The target was an archaeal RNA 2',3'-cyclic phosphodiesterase.

Target sequence: MESKRLFVSVNVPEGIRERIFSASAKVLGIEGFKLAEKESLHFTLKFLGSTPAERVPEICKSLAAISDFKGFKVSLSGFGAFGRKILWLGVSEGNERMQGLNSAVNKALHLEPESFIPHLTLARNKNASNAEFGKALSVLKKLEISESFLVEGFELMESMLSEKGALHSKIASFRLSKS

Starting minibinder: MDVTIKLSLKDGKKLLDIIDRMQNYLDDNEGPDSEEEIIALGRVYNSVAKEVIAIDPSSKYSPGN

Structure prediction before any mutation:
């Protein structure tokens, strides 16, 4: 039985991805970090994991039911880390709306409520020392980011592994409602 | 809803070290399904580290140390 690695995603506009990648790469060019590919910069709303392929139509139907959630503005702000492994850029304006959208996805898929931190993964620490990691985060936090965009939809994505990392392909798109 | 736990400083430091090792293990060995686990461990790390730093700001867990 075929399985697909699925996740639900909010895309970041290409221009913004380019600017964020360029800014973070200047700071994170030190050894010991693996930068996220520019093309894979996104917000994961929900990781579904290995899922039988025959469940995809039912998942799409459930996600389509979220259609009355209104679109909203997101402002990218606030650098953080998950432990000493993942460096990320967060959300200021639109943070609660992103959390609400995660909740709507969980409800539509009959999944448990969860605590959710909207984040854009910038890099993974592969072998930076504690001091190098702390310095990298400190320098990242000095970056001035002034990016915002309108979230108008979300996608069901498949993740496939390659030797250079994950490759993502879109299975379906779902539009949020207008104001 | 939050869960509250009480840890000694020593046990808090041990937990941070264990989480660090587990995040590395998962990242190196478990493929894409480990990302959610890495994030969850990182959230616990952040909470415990905040308290350890408040008690012992000179520790290796402080940013920049």
């Amino acid at each position: 039985m075929e399985s697909k690695r699925l996740f639900v995603s909010v895309n970041v506009p290409e221009g913004i991805r380019e600017r964020i990648f360029s800014a973070s790469a200047k700071v994170l060019g030190i050894e010991g970090f693996k930068l996220a590919e520019k093309e894979s910069l996104h917000f994961t709303l929900k990781f579904l994991g290995s899922t039988p392929a025959e469940r995809v139509p039912e998942i799409c139907k459930s996600l389509a039911a979220i259609s009355d959630f209104k679109g909203f503005k997101v402002s990218l702000s606030g650098f953080g880390a998950f432990g000493r492994k993942i460096l990320w850029l967060g959300v200021s304006e639109g943070n609660e709306r992103m959390q609400g959208l995660n909740s709507a996805v969980n409800k539509a898929l009959h999944l448990e409520p969860e605590s959710f931190i909207p984040h854009l993964t910038l890099a993974r620490n592969k072998n930076a020392s504690n001091a190098e990691f702390g310095k990298a985060l400190s320098v990242l936090k000095k970056l001035e980011i002034s990016e915002s965009f309108l979230v108008e939809g979300f996608e069901l994505m498949e993740s496939m592994l390659s030797e250079k990392g994950a490759l993502h392909s879109k299975i379906a798109s779902f539009r949020l409602s207008k104001s | 809803m939050d869960v509250t736990i009480k840890l000694s400083l020593k046990d808090g430091k041990k937990l941070l070290d264990i989480i660090d090792r587990m995040q590395n293990y998962l990242d190196d060995n478990e493929g894409p399904d480990s990302e959610e686990e890495i994030i969850a461990l990182g959230r616990v790390y952040n909470s415990v580290a905040k308290e350890v730093i408040a008690i012992d700001p000179s520790s290796k867990y402080s940013p920049g140390n």

Nothing was measured: all structures and effects on binding were computed predictions.

The first round applied Q23L+E35V to the starting design, the initial reference. Binder Gln23, in helix 1, hydrogen-bonded to the backbone of target Phe82, and Glu35, in helix 2, formed a salt bridge with target Arg124. Predicted affinity worsened greatly. Leu23 lay against target Lys85 and Val35 against target Phe47, but nonpolar contact apparently could not replace the lost polar bonds.

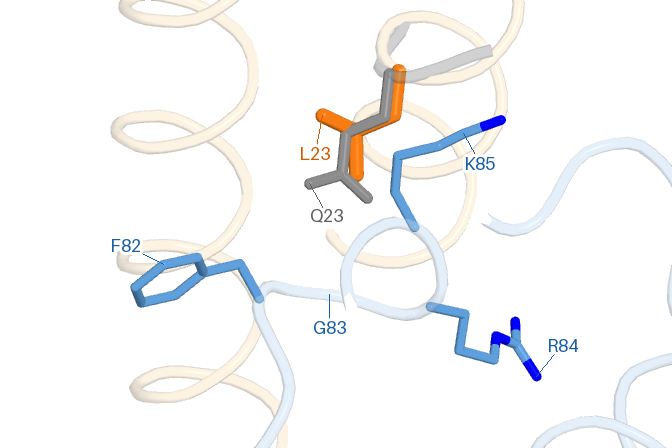
Q23L beside target Phe82 and Lys85, with the old side chain gray, the new one orange and target residues blue. In every panel, a dashed line is a polar contact in that particular model; the text goes by what most predictions agree on, which may be fewer bonds.

Round two made D20E+R21E in helix 1, where Asp20 paired with target Arg84 and Arg21 had no stable partner. The edits tended to worsen modelled binding. Glu20 kept the salt bridge and binder Lys60 gained a backbone hydrogen bond to Arg84, but binder Gly42 lost its bond to target Gly83, perhaps reflecting a less favorable fit along that loop.

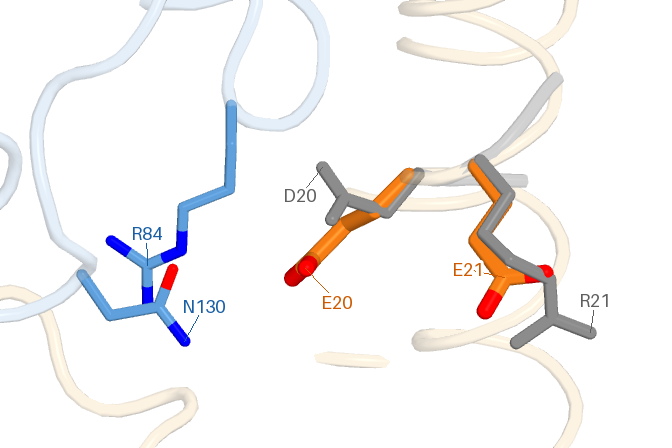
D20E+R21E with target Arg84 and Asn130.

P32V+G64A altered the binder's loops, where Pro32 rested on target Arg5 and Leu161 and Gly64 grazed target Gly134. Following these edits, the complex showed essentially unchanged predicted binding. Val32 only brushed the target and Ala64 made no lasting contact, suggesting that the proline's packing was dispensable. The reference was retained.

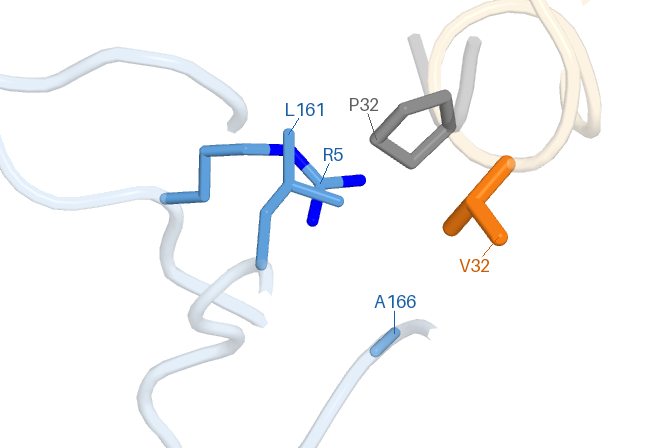
P32V with target Arg5, Leu161 and Ala166.

Round four introduced E36Q+N65L. Glu36, in helix 2, sat near the like-charged target Glu114, while the terminal Asn65 skimmed target Asn130 and Ala131. The computed affinity roughly equalled that of the reference, and neither edit was kept. Gln36 met target Phe47 and Leu65 had no regular partner; removing the apparent repulsion brought no evident gain in this pairing.

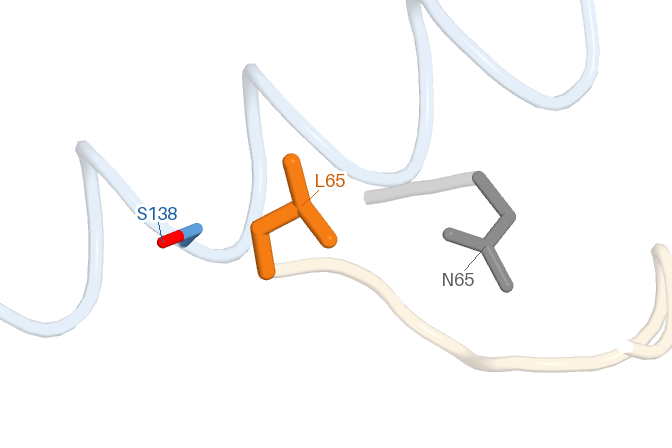
N65L near target Ser138, with the old binder laid onto the new pose.

Q23N+D33N shortened Gln23, the partner of the target's Phe82 backbone, and neutralized Asp33 of helix 2, which lightly touched target Arg5 and Phe47. This made for a predicted binder of similar strength, which was not adopted. Asn23 retained only its packing on target Lys85, Asn33 grazed target Gly49, and binder Pro32 left target Leu161. The Gln23 hydrogen bond therefore seemed inessential.

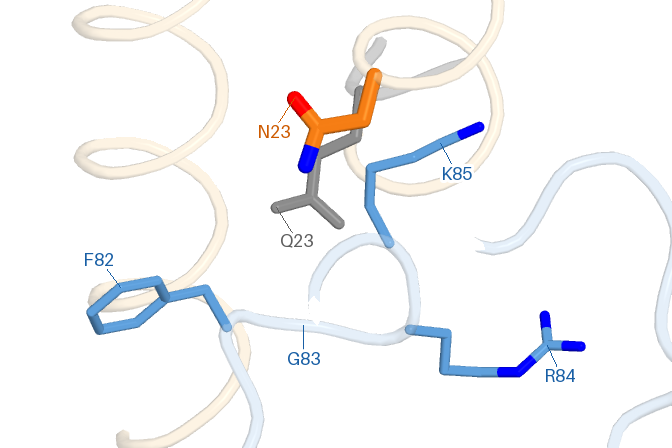
Q23N with target Phe82 and Lys85.

In D33E+E36K, the binder's Asp33, at the fringe of target Arg5, was lengthened, and the charge facing target Glu114 was reversed. Predicted affinity was approximately maintained, leaving the reference in place. Glu33 formed a salt bridge with Arg5, and Lys36 formed one with Glu114 while contacting target Phe47. Such ion pairs may barely repay the cost of displacing water.

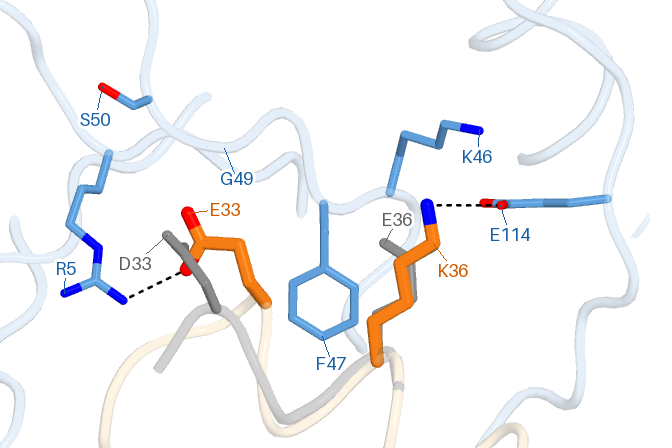
D33E+E36K with target Arg5, Phe47 and Glu114.

Round seven, D33F+R43V, replaced the loosely engaged Asp33 and, further along helix 2, Arg43, which lay across target Phe82, Ser115 and Ile117 and hydrogen-bonded to Ser115. The pair weakened modelled binding. Phe33 found no steady contact, and Val43 reached only Phe82, probably being too short. The binder shifted, gaining packing on target Phe47 but losing the hydrogen bonds from its Gln23 and Asn24.

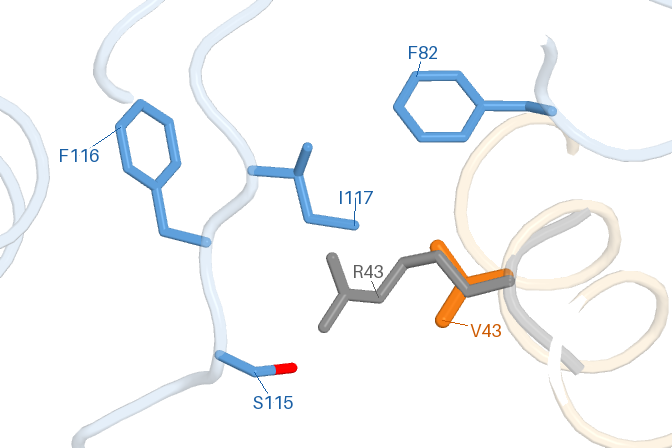
R43V with target Phe82, Ser115 and Ile117.

N46W+G64V changed the peripheral Gly64 and Asn46 of helix 2, which hydrogen-bonded to the backbone of target Ala81 and Gly83. The resulting complex showed severely impaired predicted binding. Trp46 held Gly83 but not Ala81, Val64 had no stable partner, and binder Pro32 lost target Leu161. A small amide plausibly suited this stretch of backbone better than a bulky ring.

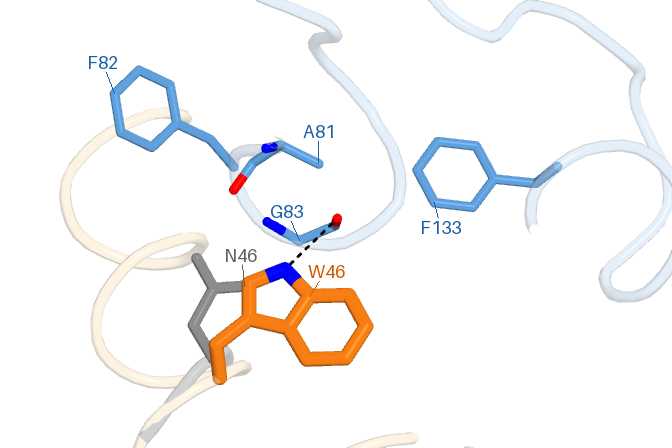
N46W with target Ala81, Phe82 and Gly83.

Round nine tested Q23E+I38Q. Both original residues leaned on target Lys85, with Gln23 also bonding to target Phe82 and Ile38, in helix 2, touching target Ile86. The expected affinity trailed far behind that of the reference. The variant could not be placed reliably, so its contacts offered no explanation, although making a hydrophobic contact polar may have been costly.

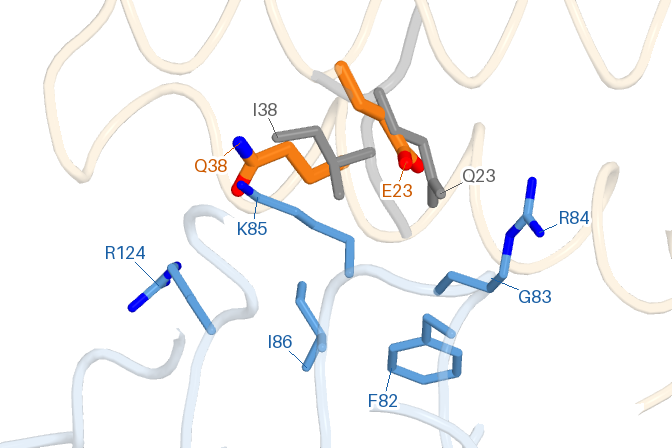
Q23E+I38Q with target Phe82, Lys85 and Ile86.

D27E+Y45D involved both helices. Asp27 formed salt bridges with target Lys85, Arg124 and Lys126, while Tyr45 covered target Gly83 and Arg84 and hydrogen-bonded to the latter. The edits made for a much worse predicted binder. Glu27 lost Arg124, Asp45 retained only Gly83, and binder Gln23 lost its hydrogen bond. Either the longer acid or the missing ring could have been responsible.

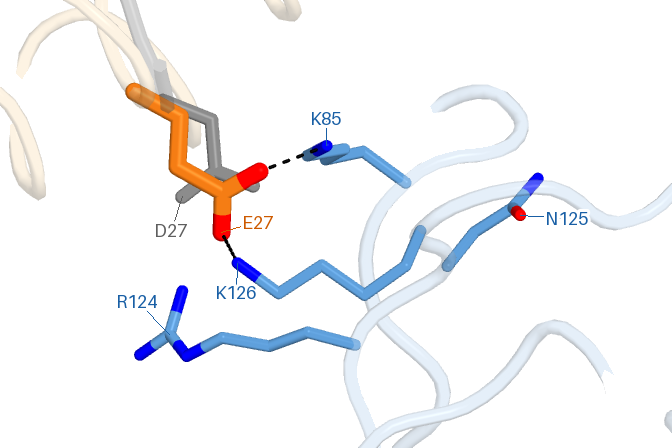
D27E with target Lys85, Arg124 and Lys126.

Q23N+I39M again shortened Gln23 and also replaced Ile39, which sat against target Phe82 from helix 2. Computed affinity fell sharply. Asn23 stayed on target Lys85, Met39 extended to target His119, and binder Arg43 lost its bond to target Ser115. Since Q23N had been tolerated in round five, methionine was the likelier cause, though it was never tested alone.

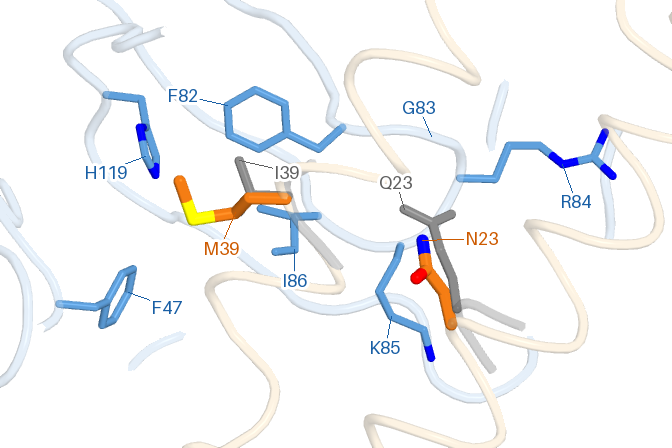
Q23N+I39M with target Phe82, Lys85 and His119.

Round twelve made G31D+E36A. The loop residue Gly31 had no consistent contact, and Glu36 still faced target Glu114. These edits improved modelled binding, and the variant became the reference. Asp31 formed a salt bridge with target Arg5, while binder Ala36, Glu35 and Ile39 all settled onto target Phe47. Glutamine and lysine had also removed the repulsion without evident benefit, so the gain more likely came from alanine's small size, the new ion pair, or both.

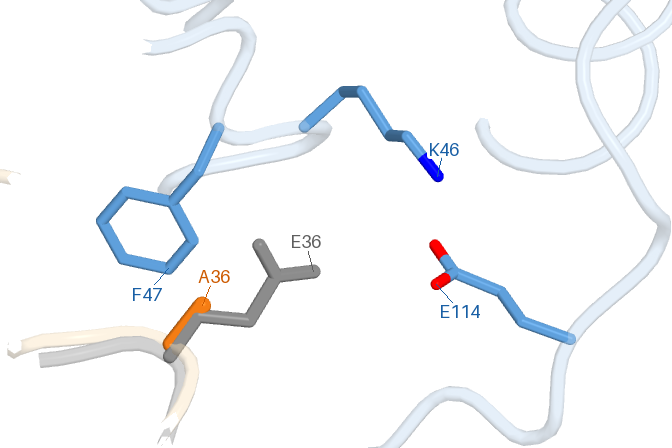
E36A with target Lys46, Phe47 and Glu114.

E35K+I39F was built on this reference, in which Glu35 paired with target Arg124, Ile39 touched target Phe82, and both contacted target Phe47. Afterwards the complex showed impaired predicted binding. Lys35 merely grazed target His168, and Phe39 lay among target Phe82, Ile86 and His119. Binder Gln23 and Arg43 lost their hydrogen bonds. Charge reversal near Arg124 was probably unfavorable, and the ring may have displaced its neighbors.

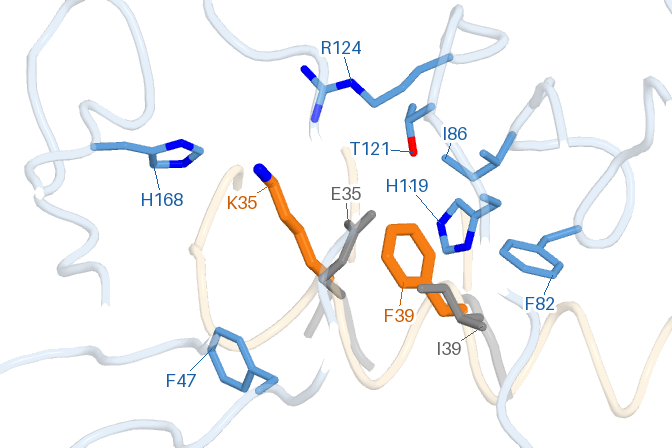
E35K+I39F with target Phe47, Phe82, His119 and Arg124.

Round fourteen, P32G+R43M, replaced the proline on target Arg5 and Leu161 and the arginine spanning target Phe82, Ser115 and Ile117. The predicted affinity exceeded that of the reference, and both edits were carried forward. Gly32 made only glancing contact, while Met43 preserved the arginine's packing without its hydrogen bond. The contrast with valine suggested that reach mattered more than charge, although a more flexible loop may also have helped.

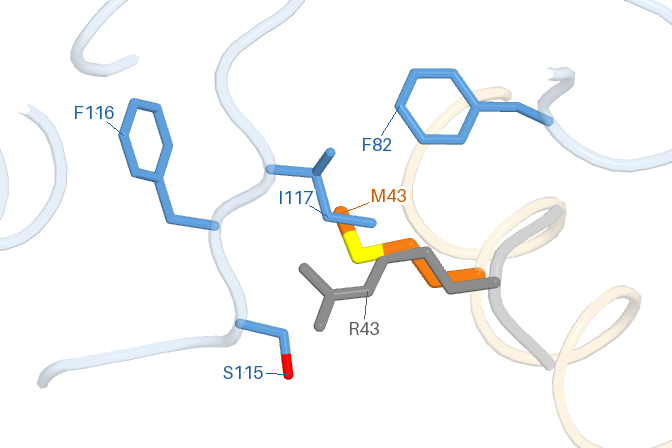
R43M with target Phe82, Ser115 and Ile117.

D33F+G42K followed. In the updated reference, Asp33 formed a salt bridge with target Arg5, and Gly42, in helix 2, just touched target Phe82 and Gly83. The combination made for a far worse predicted binder. No dependable arrangement emerged, so loss of the ion pair and crowding by lysine remained conjectures.

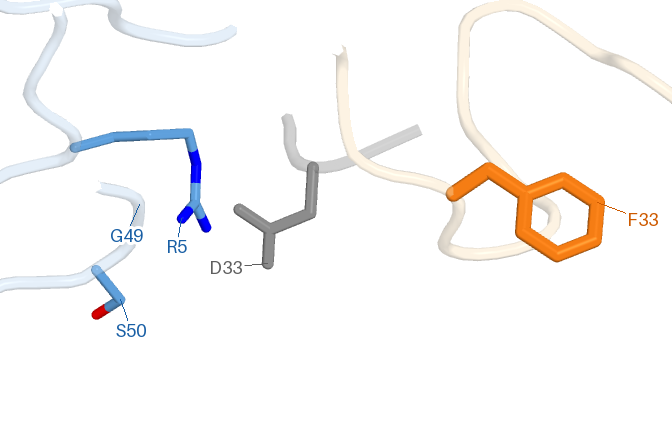
D33F near target Arg5, Gly49 and Ser50, with the variant laid onto the earlier design's pose.

Round sixteen made E35S+G42L, altering the glutamate on target Phe47 and Arg124 and the glycine beside target Phe82 and Gly83. Predicted affinity worsened. Ser35 kept Phe47 but lost the salt bridge; Leu42 pressed on Phe82 and Gly83, with a backbone hydrogen bond to the latter. The binder moved, gaining contacts through its Leu26, Asp27 and Asn29 but losing those of Gln23 and Asn24, possibly to accommodate leucine.

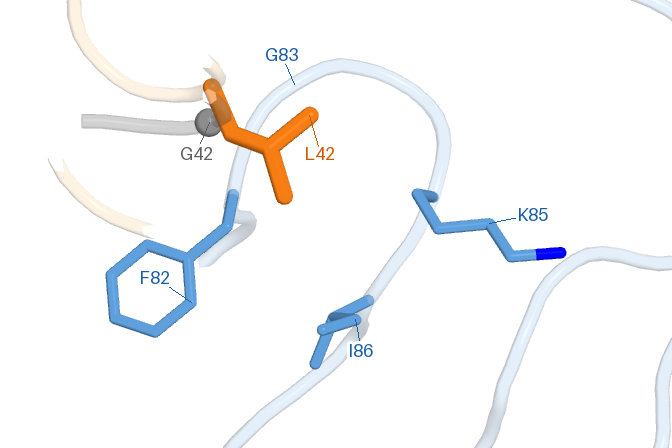
G42L with target Phe82, Gly83, Lys85 and Ile86.

The best design overall carried G31D+P32G+E36A+R43M, had a confidently modelled interface, and was predicted to bind better than the start.

Final sequence: MDVTIKLSLKDGKKLLDIIDRMQNYLDDNEDGDSEAEIIALGMVYNSVAKEVIAIDPSSKYSPGN

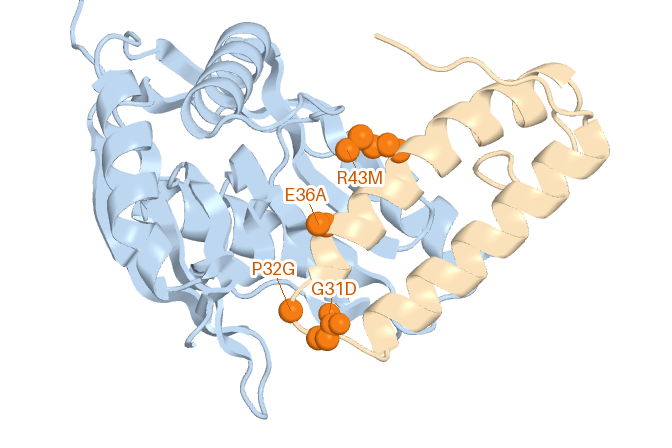
The final complex, with the target pale blue, the binder pale orange and side chains differing from the start as orange spheres.

Taken together, the predictions favored acidic binder residues facing the target's basic ones: Asp27 at target Lys85, Arg124 and Lys126, Glu35 at Arg124, and Asp31 and Asp33 near target Arg5. They also favored nonpolar side chains of fitting size: a small Ala36 on target Phe47, branched Ile38 and Ile39 against target Ile86 and Phe82, and a long Met43 reaching target Ile117. Binder Gln23, Asn24, Tyr45 and Asn46 supplied hydrogen bonds along the target segment from Ala81 to Lys85.

Because edits came in pairs, individual preferences remained inferences. The predictions disfavored designs that replaced binder Glu35 or Ile39, enlarged Gly42 or Asn46, made Ile38 polar, put valine at position 43 or phenylalanine at 33, or lengthened Asp27 while removing the Tyr45 ring. Added salt bridges did not guarantee a gain; the favored designs kept the charge pairs of Asp27 and Glu35 while seating helix 2 against target Phe47 and Phe82.